The target is a GAF domain-containing protein from Paenibacillus.

Target sequence: MKKIQELFDRLRTETGSDFVGIAVTDGSHRQGRWIGASGSQNDRYRHMVLKPGRGLAGTALLTARSVTGRAGSGPRASGSAECPLMLAEGLSSAAAVPIRHLGRMLGVLYVGMRQEHEYTSGSLTVLEARAETIGGQLRDGGFAGEPHRNHS

Starting binder: SERVKELLGTPVKTKKELDDVIFEGFLAIDSKKEYKKFIRKLVRKNGFPDPEYWVNFAFDTYEALPDN

All structures and binding effects here are computed rather than measured, so they may be mistaken.

Problem: What does Phe26His + Phe57Trp + Glu63Lys + Ala64Pro do to the starting binder?

Solution: It is predicted to strengthen binding and becomes the best design so far. In the binder's fourth helix, Trp57 still rests against the target's Pro84 and Leu87, and trades Glu82 for Ala81. In the following loop, Lys63 keeps a backbone hydrogen bond to the target's His47 and adds one to the backbone of Arg46. His26 and Pro64 only graze the target. No single replacement can take the credit.

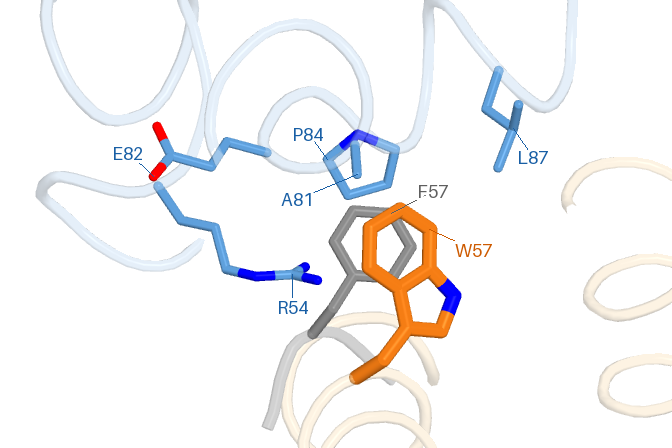
Phe57Trp beside Ala81, Pro84 and Leu87, with the old side chain gray, the new one orange and target residues blue. In every panel, a dashed line is a polar contact in that particular model; the description keeps to bonds found in a majority of the models.

Problem: How does Asp19Glu + Leu27Ile, in the binder's second helix, compare?

Solution: The modelled interaction gets weaker. Glu19 keeps the negative charge but loses the salt bridge Asp19 made with the target's Arg44, while Ile27 touches the target's His47 as leucine did. The longer acid may fit poorly, though the two effects are not separated.

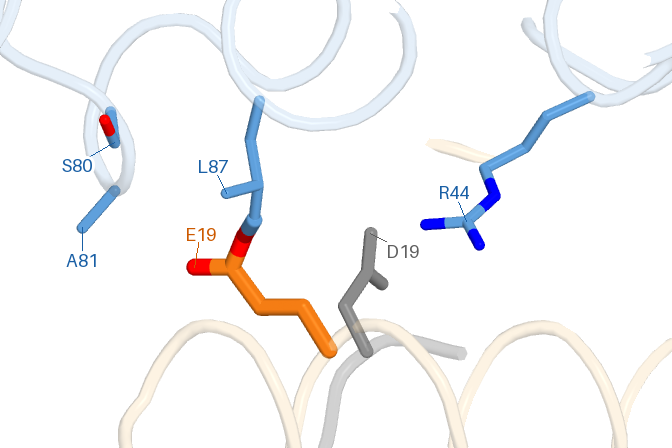
Asp19Glu with the target's Arg44 and Leu87.

Problem: What about Asp19Gln alone?

Solution: This variant is predicted to weaken binding. Gln19 stays against the target's Leu87 but cannot form the salt bridge, and the binder's Trp57 loses touch with Leu87. The same contact disappeared with Glu19, suggesting that a longer side chain disturbs nearby packing.

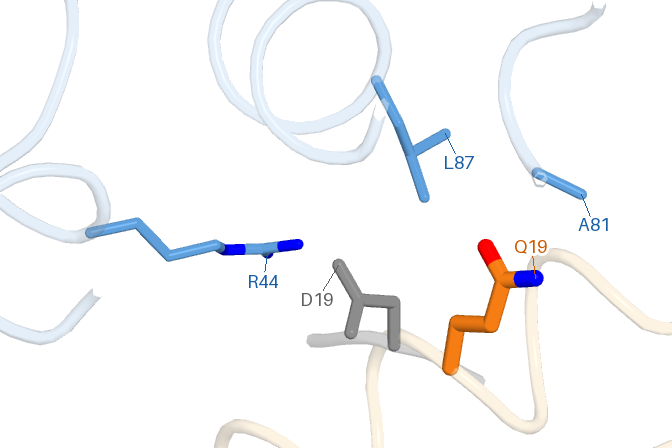
Asp19Gln with the target's Arg44, Ala81 and Leu87.

Problem: What follows from Lys15Pro + Asp19Glu + Phe23Thr + Tyr62Ile?

Solution: Predicted binding gets much weaker, with no reliable placement on the target. The binder's Phe23 and Tyr62 both lay against the target's Arg44 and His47, and smaller branched side chains may not cover that surface. Proline could also strain the second helix.

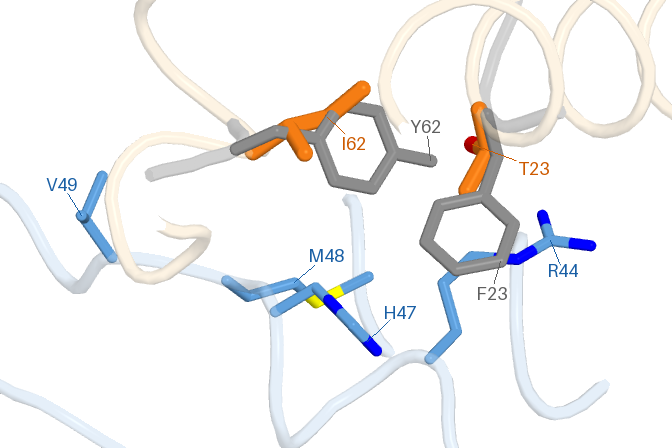
Tyr62Ile and Phe23Thr, overlaid on the earlier pose, with the target's Arg44, His47 and Met48.

Problem: How does Lys15Phe + Asp19Trp + Tyr53Ile + Tyr62Val fare?

Solution: The modelled interaction gets far weaker, and the binding position is uncertain. The binder's Lys15 and Tyr53 had only marginal contacts, so likelier causes are the bulk added at 19 and the ring removed at 62.

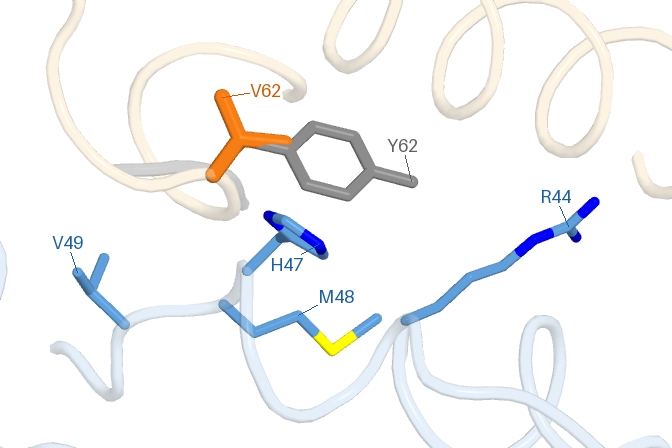
Tyr62Val with the target's Arg44, His47 and Met48.

Problem: What is the effect of Lys16Tyr + Tyr62Lys?

Solution: The pair is predicted to weaken binding sharply, leaving no dependable pose. Replacing the binder's Lys16 removes a positive charge near the target's Arg44, but Lys62 introduces another where a ring lay against that arginine, which may be the greater cost.

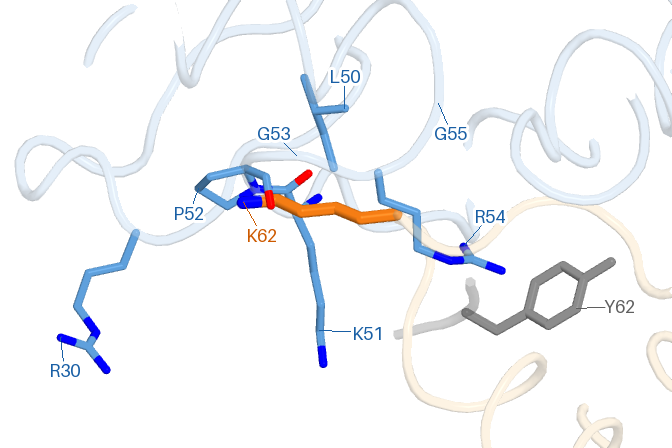
Tyr62Lys, overlaid on the earlier pose, with the target's Leu50, Lys51 and Arg54.

Problem: Where does Asp60Glu + Tyr62Ala lead?

Solution: Modelled binding weakens greatly, and no clear arrangement emerges. The binder's Asp60 formed a salt bridge with the target's Lys51, which glutamate could in principle preserve. Alanine has little to offer in place of Tyr62's ring, making it the stronger suspect.

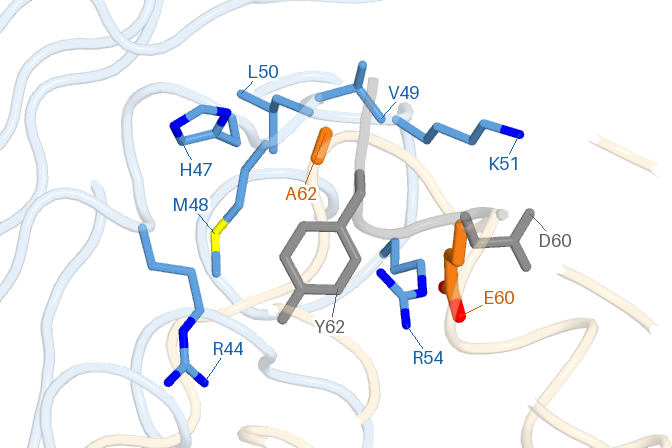
Tyr62Ala and Asp60Glu, overlaid on the earlier pose, with the target's His47, Met48, Lys51 and Arg54.

Problem: What happens with Asp19Asn + His26Glu + Phe59Leu + Thr61Asn?

Solution: The predicted interaction gets much weaker, without a trustworthy pose. The binder's Thr61 nestled against the target's Met48 and Pro84, with a backbone hydrogen bond to Val49. More polar asparagine may suit that greasy spot poorly, but it is one of four replacements.

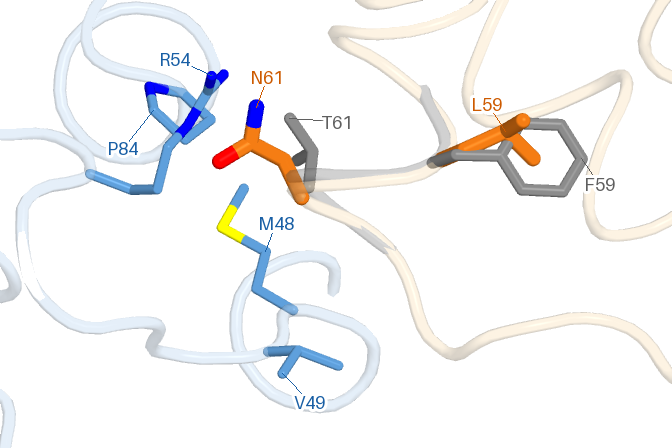
Thr61Asn and Phe59Leu with the target's Met48, Val49, Arg54 and Pro84.

Problem: And Phe23Asn + Thr61Lys?

Solution: This is predicted to weaken binding severely, and the binder finds no convincing position. Asn23 gives up an aromatic face, while Lys61 brings a long, charged chain to the target's Met48 and Pro84. Either could be responsible.

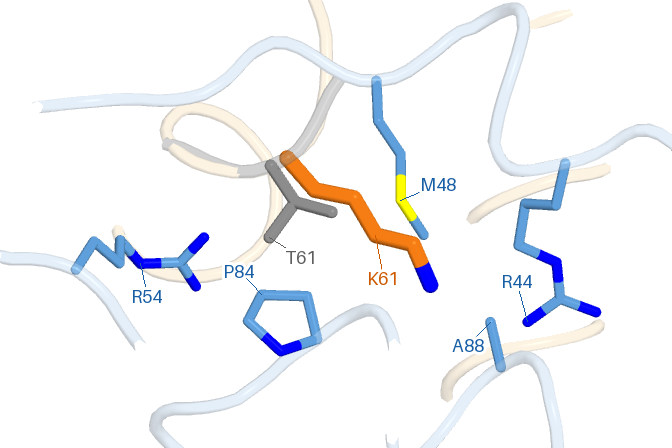
Thr61Lys, overlaid on the earlier pose, with the target's Met48, Arg54 and Pro84.

Problem: What does Asn56Asp + Phe59Leu, in the fourth helix, do?

Solution: The modelled interaction gets stronger, making this the best design so far. Asp56 only brushes the target's Arg54, and Leu59, like phenylalanine, hardly reaches Lys51. Elsewhere, the binder's Asp60 gains a salt bridge with Arg54 as Thr61 loses its hydrogen bond there, and Trp57 gains a hydrogen bond to the backbone of the target's Glu82. The benefit may be indirect, perhaps helped by extra negative charge near this basic patch.

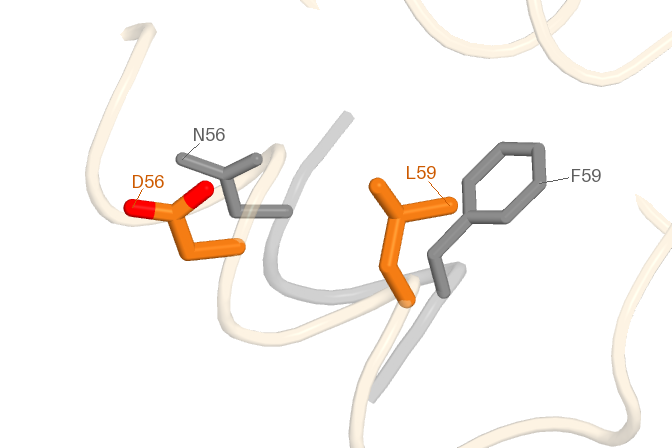
Phe59Leu and Asn56Asp, with no target residue close enough to be drawn.

Problem: How does Phe23Lys + Pro49Tyr + Asp60Ser + Lys63Gln compare?

Solution: Predicted binding drops steeply, and the pose becomes unreliable. Ser60 cannot make aspartate's salt bridges with the target's Lys51 and Arg54, and Lys23 puts a positive charge where a ring met the target's Arg44. Both are plausible causes.

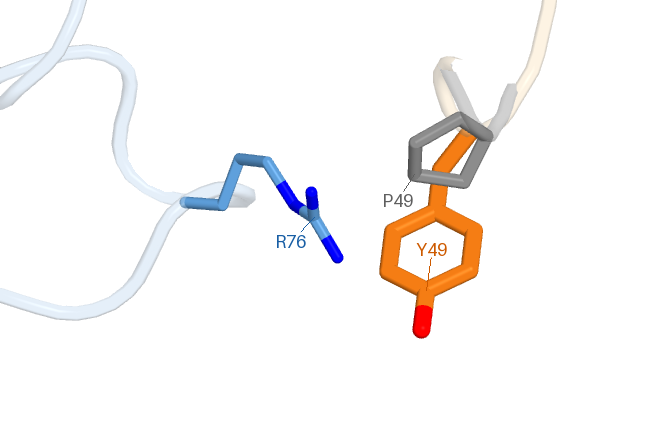
Pro49Tyr, overlaid on the earlier pose, with the target's Arg76.

Problem: What comes of Lys15Arg + Phe23Leu + Thr61Lys + Tyr62Glu?

Solution: The modelled interaction gets far weaker, with no settled placement. Arg15 could retain lysine's salt bridge to the target's Glu82, but the other replacements remove all three side chains fitted around the target's His47 and Met48, which probably matters more.

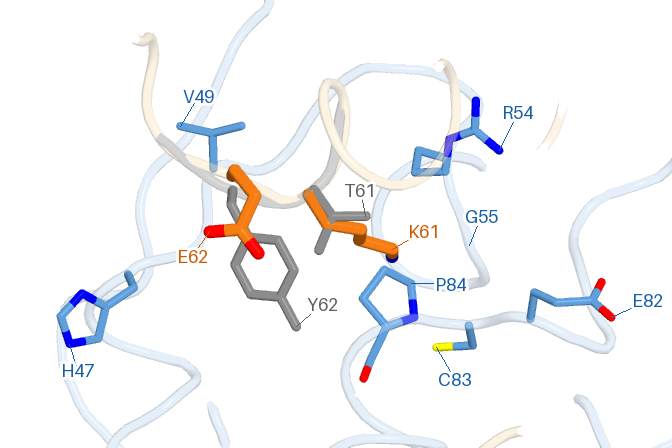
Thr61Lys and Tyr62Glu, overlaid on the earlier pose, with the target's His47, Val49, Arg54 and Pro84.

Problem: What does a larger ring do in Tyr53Trp?

Solution: Predicted binding stays about the same, so Tyr53 is kept. Tryptophan leans on the target's Ala81 instead of Glu82, apparently an even exchange along that loop.

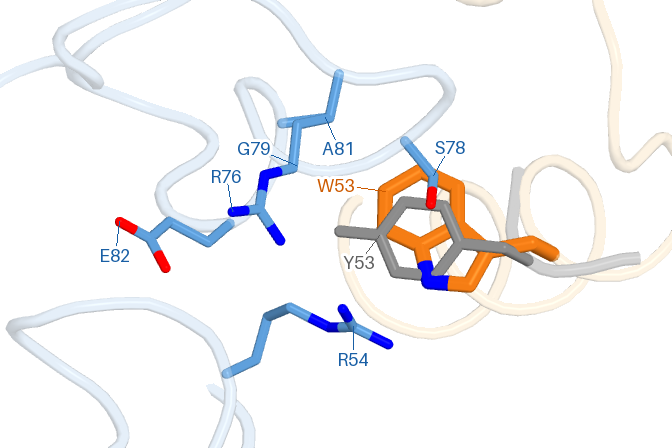
Tyr53Trp with the target's Arg76, Ala81 and Glu82.

Problem: What about Asp19Gln + Phe23Thr + Trp57Tyr + Asp60Trp?

Solution: The variant is predicted to weaken binding greatly and has no credible pose. It removes two acids paired with the target's basic residues, loses the ring at 23 and shrinks the one against the target's Pro84 and Leu87. Their shares cannot be told apart.

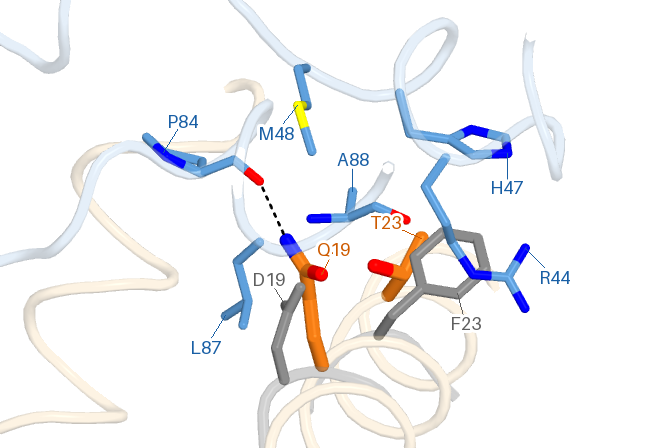
Asp19Gln and Phe23Thr with the target's Arg44, His47 and Leu87.

Problem: Does Pro49Lys, in a binder loop, make a difference?

Solution: The modelled interaction is essentially unchanged, and Pro49 stays. Neither side chain makes lasting contact with the target, which probably explains the tolerance.

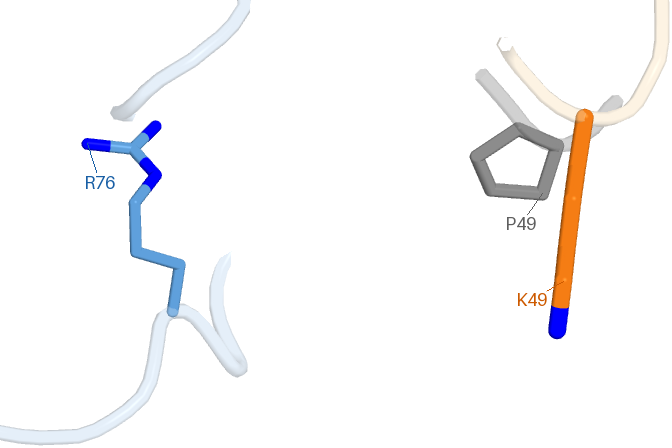
Pro49Lys with the target's Arg76.

Problem: What does reversing a charge with Lys63Asp do?

Solution: Predicted binding holds roughly steady, so Lys63 remains. Asp63 swaps the hydrogen bond to the target's Arg46 backbone for a salt bridge with Arg33. Its backbone bond to the target's His47 persists and may matter more than the charge.

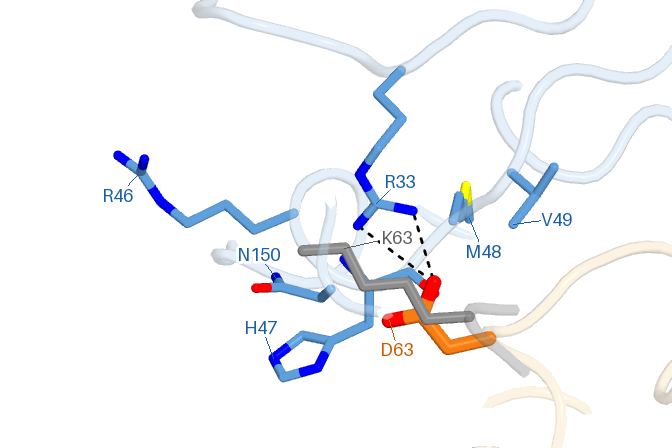
Lys63Asp with the target's Arg33, Arg46 and His47.

Problem: How does Phe23Ser fare alone?

Solution: It is predicted to weaken binding substantially. Serine still touches the target's Arg44 but no longer reaches His47, and the binder's Asp60 loses its salt bridge with Arg54. The ring seems to help seat the wider interface.

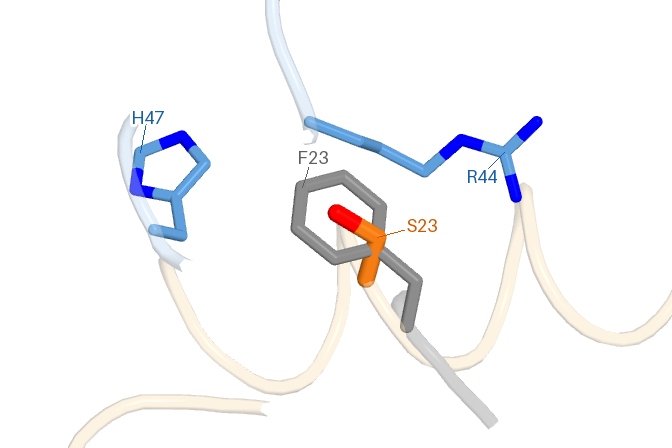
Phe23Ser with the target's Arg44 and His47.

Problem: And Phe23Met?

Solution: The modelled interaction gets much weaker. Methionine reaches both the target's Arg44 and His47, yet the binder's Tyr62 loses contact with Arg44 and Trp57 loses its hydrogen bond. A flexible hydrophobic chain appears to be no substitute for a flat ring.

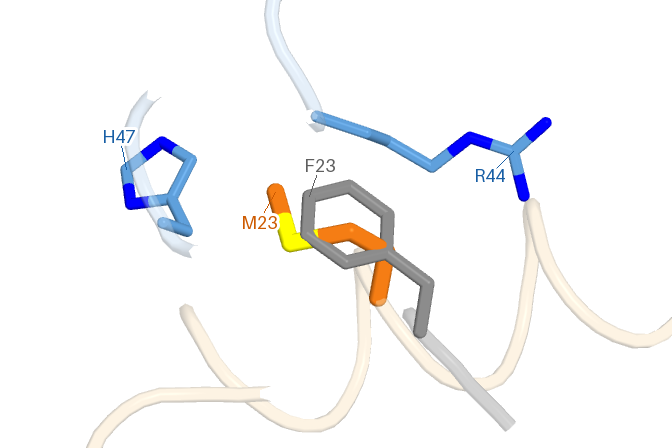
Phe23Met with the target's Arg44 and His47.

Problem: What does Asp19Ser do?

Solution: It is predicted to strengthen binding and is carried forward. Ser19 gives up the salt bridge with the target's Arg44 and stays against Leu87, so contacts alone do not explain the gain. Since the longer glutamate and glutamine fared worse in an earlier design, small size may count for more than charge. The binder's Asp20 still pairs with Arg44.

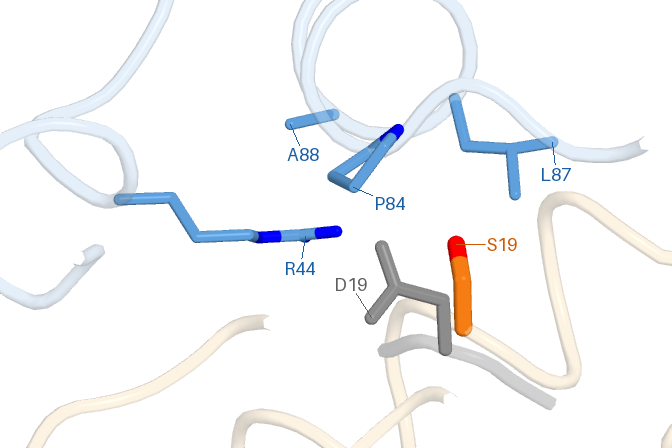
Asp19Ser with the target's Arg44, Pro84, Leu87 and Ala88.

The best design overall carries Asp19Ser + Phe26His + Asn56Asp + Phe57Trp + Phe59Leu + Glu63Lys + Ala64Pro. It has a confidently modelled interface and is predicted to bind far more strongly than the starting binder.

Final sequence: SERVKELLGTPVKTKKELSDVIFEGHLAIDSKKEYKKFIRKLVRKNGFPDPEYWVDWALDTYKPLPDN

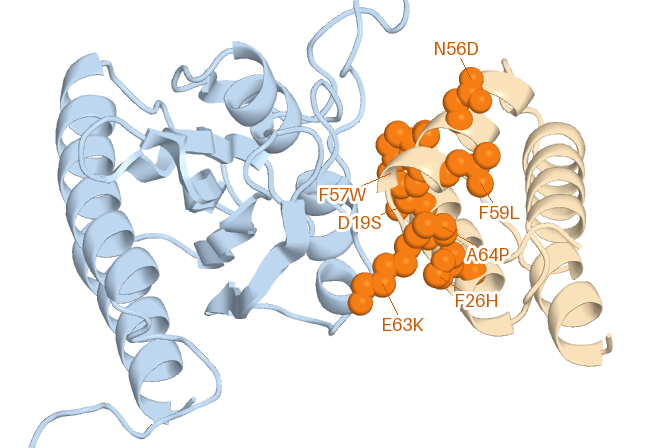
The final complex, with the target pale blue, the binder pale orange and side chains that differ from the start as orange spheres.

The predictions favor aromatic rings against the target's Arg44 and His47. The evidence is clearest for the binder's Phe23, while Tyr62 and its compact neighbor Thr61, beside the target's Met48, were only ever replaced in combinations. The favored design also has Trp57 over the target's Pro84 and Leu87, a small residue at 19, and backbone hydrogen bonds from binder positions 61 and 63. Complementary charges complete it: the binder's Asp20, Asp60 and Lys15 meet the target's Arg44, Arg54 and Glu82, respectively.

Binder positions 49, 53 and 63 tolerate the single replacements tried. The predictions argue against longer side chains at 19 and losing the ring at 23, and, less conclusively, against disturbing positions 60 to 62.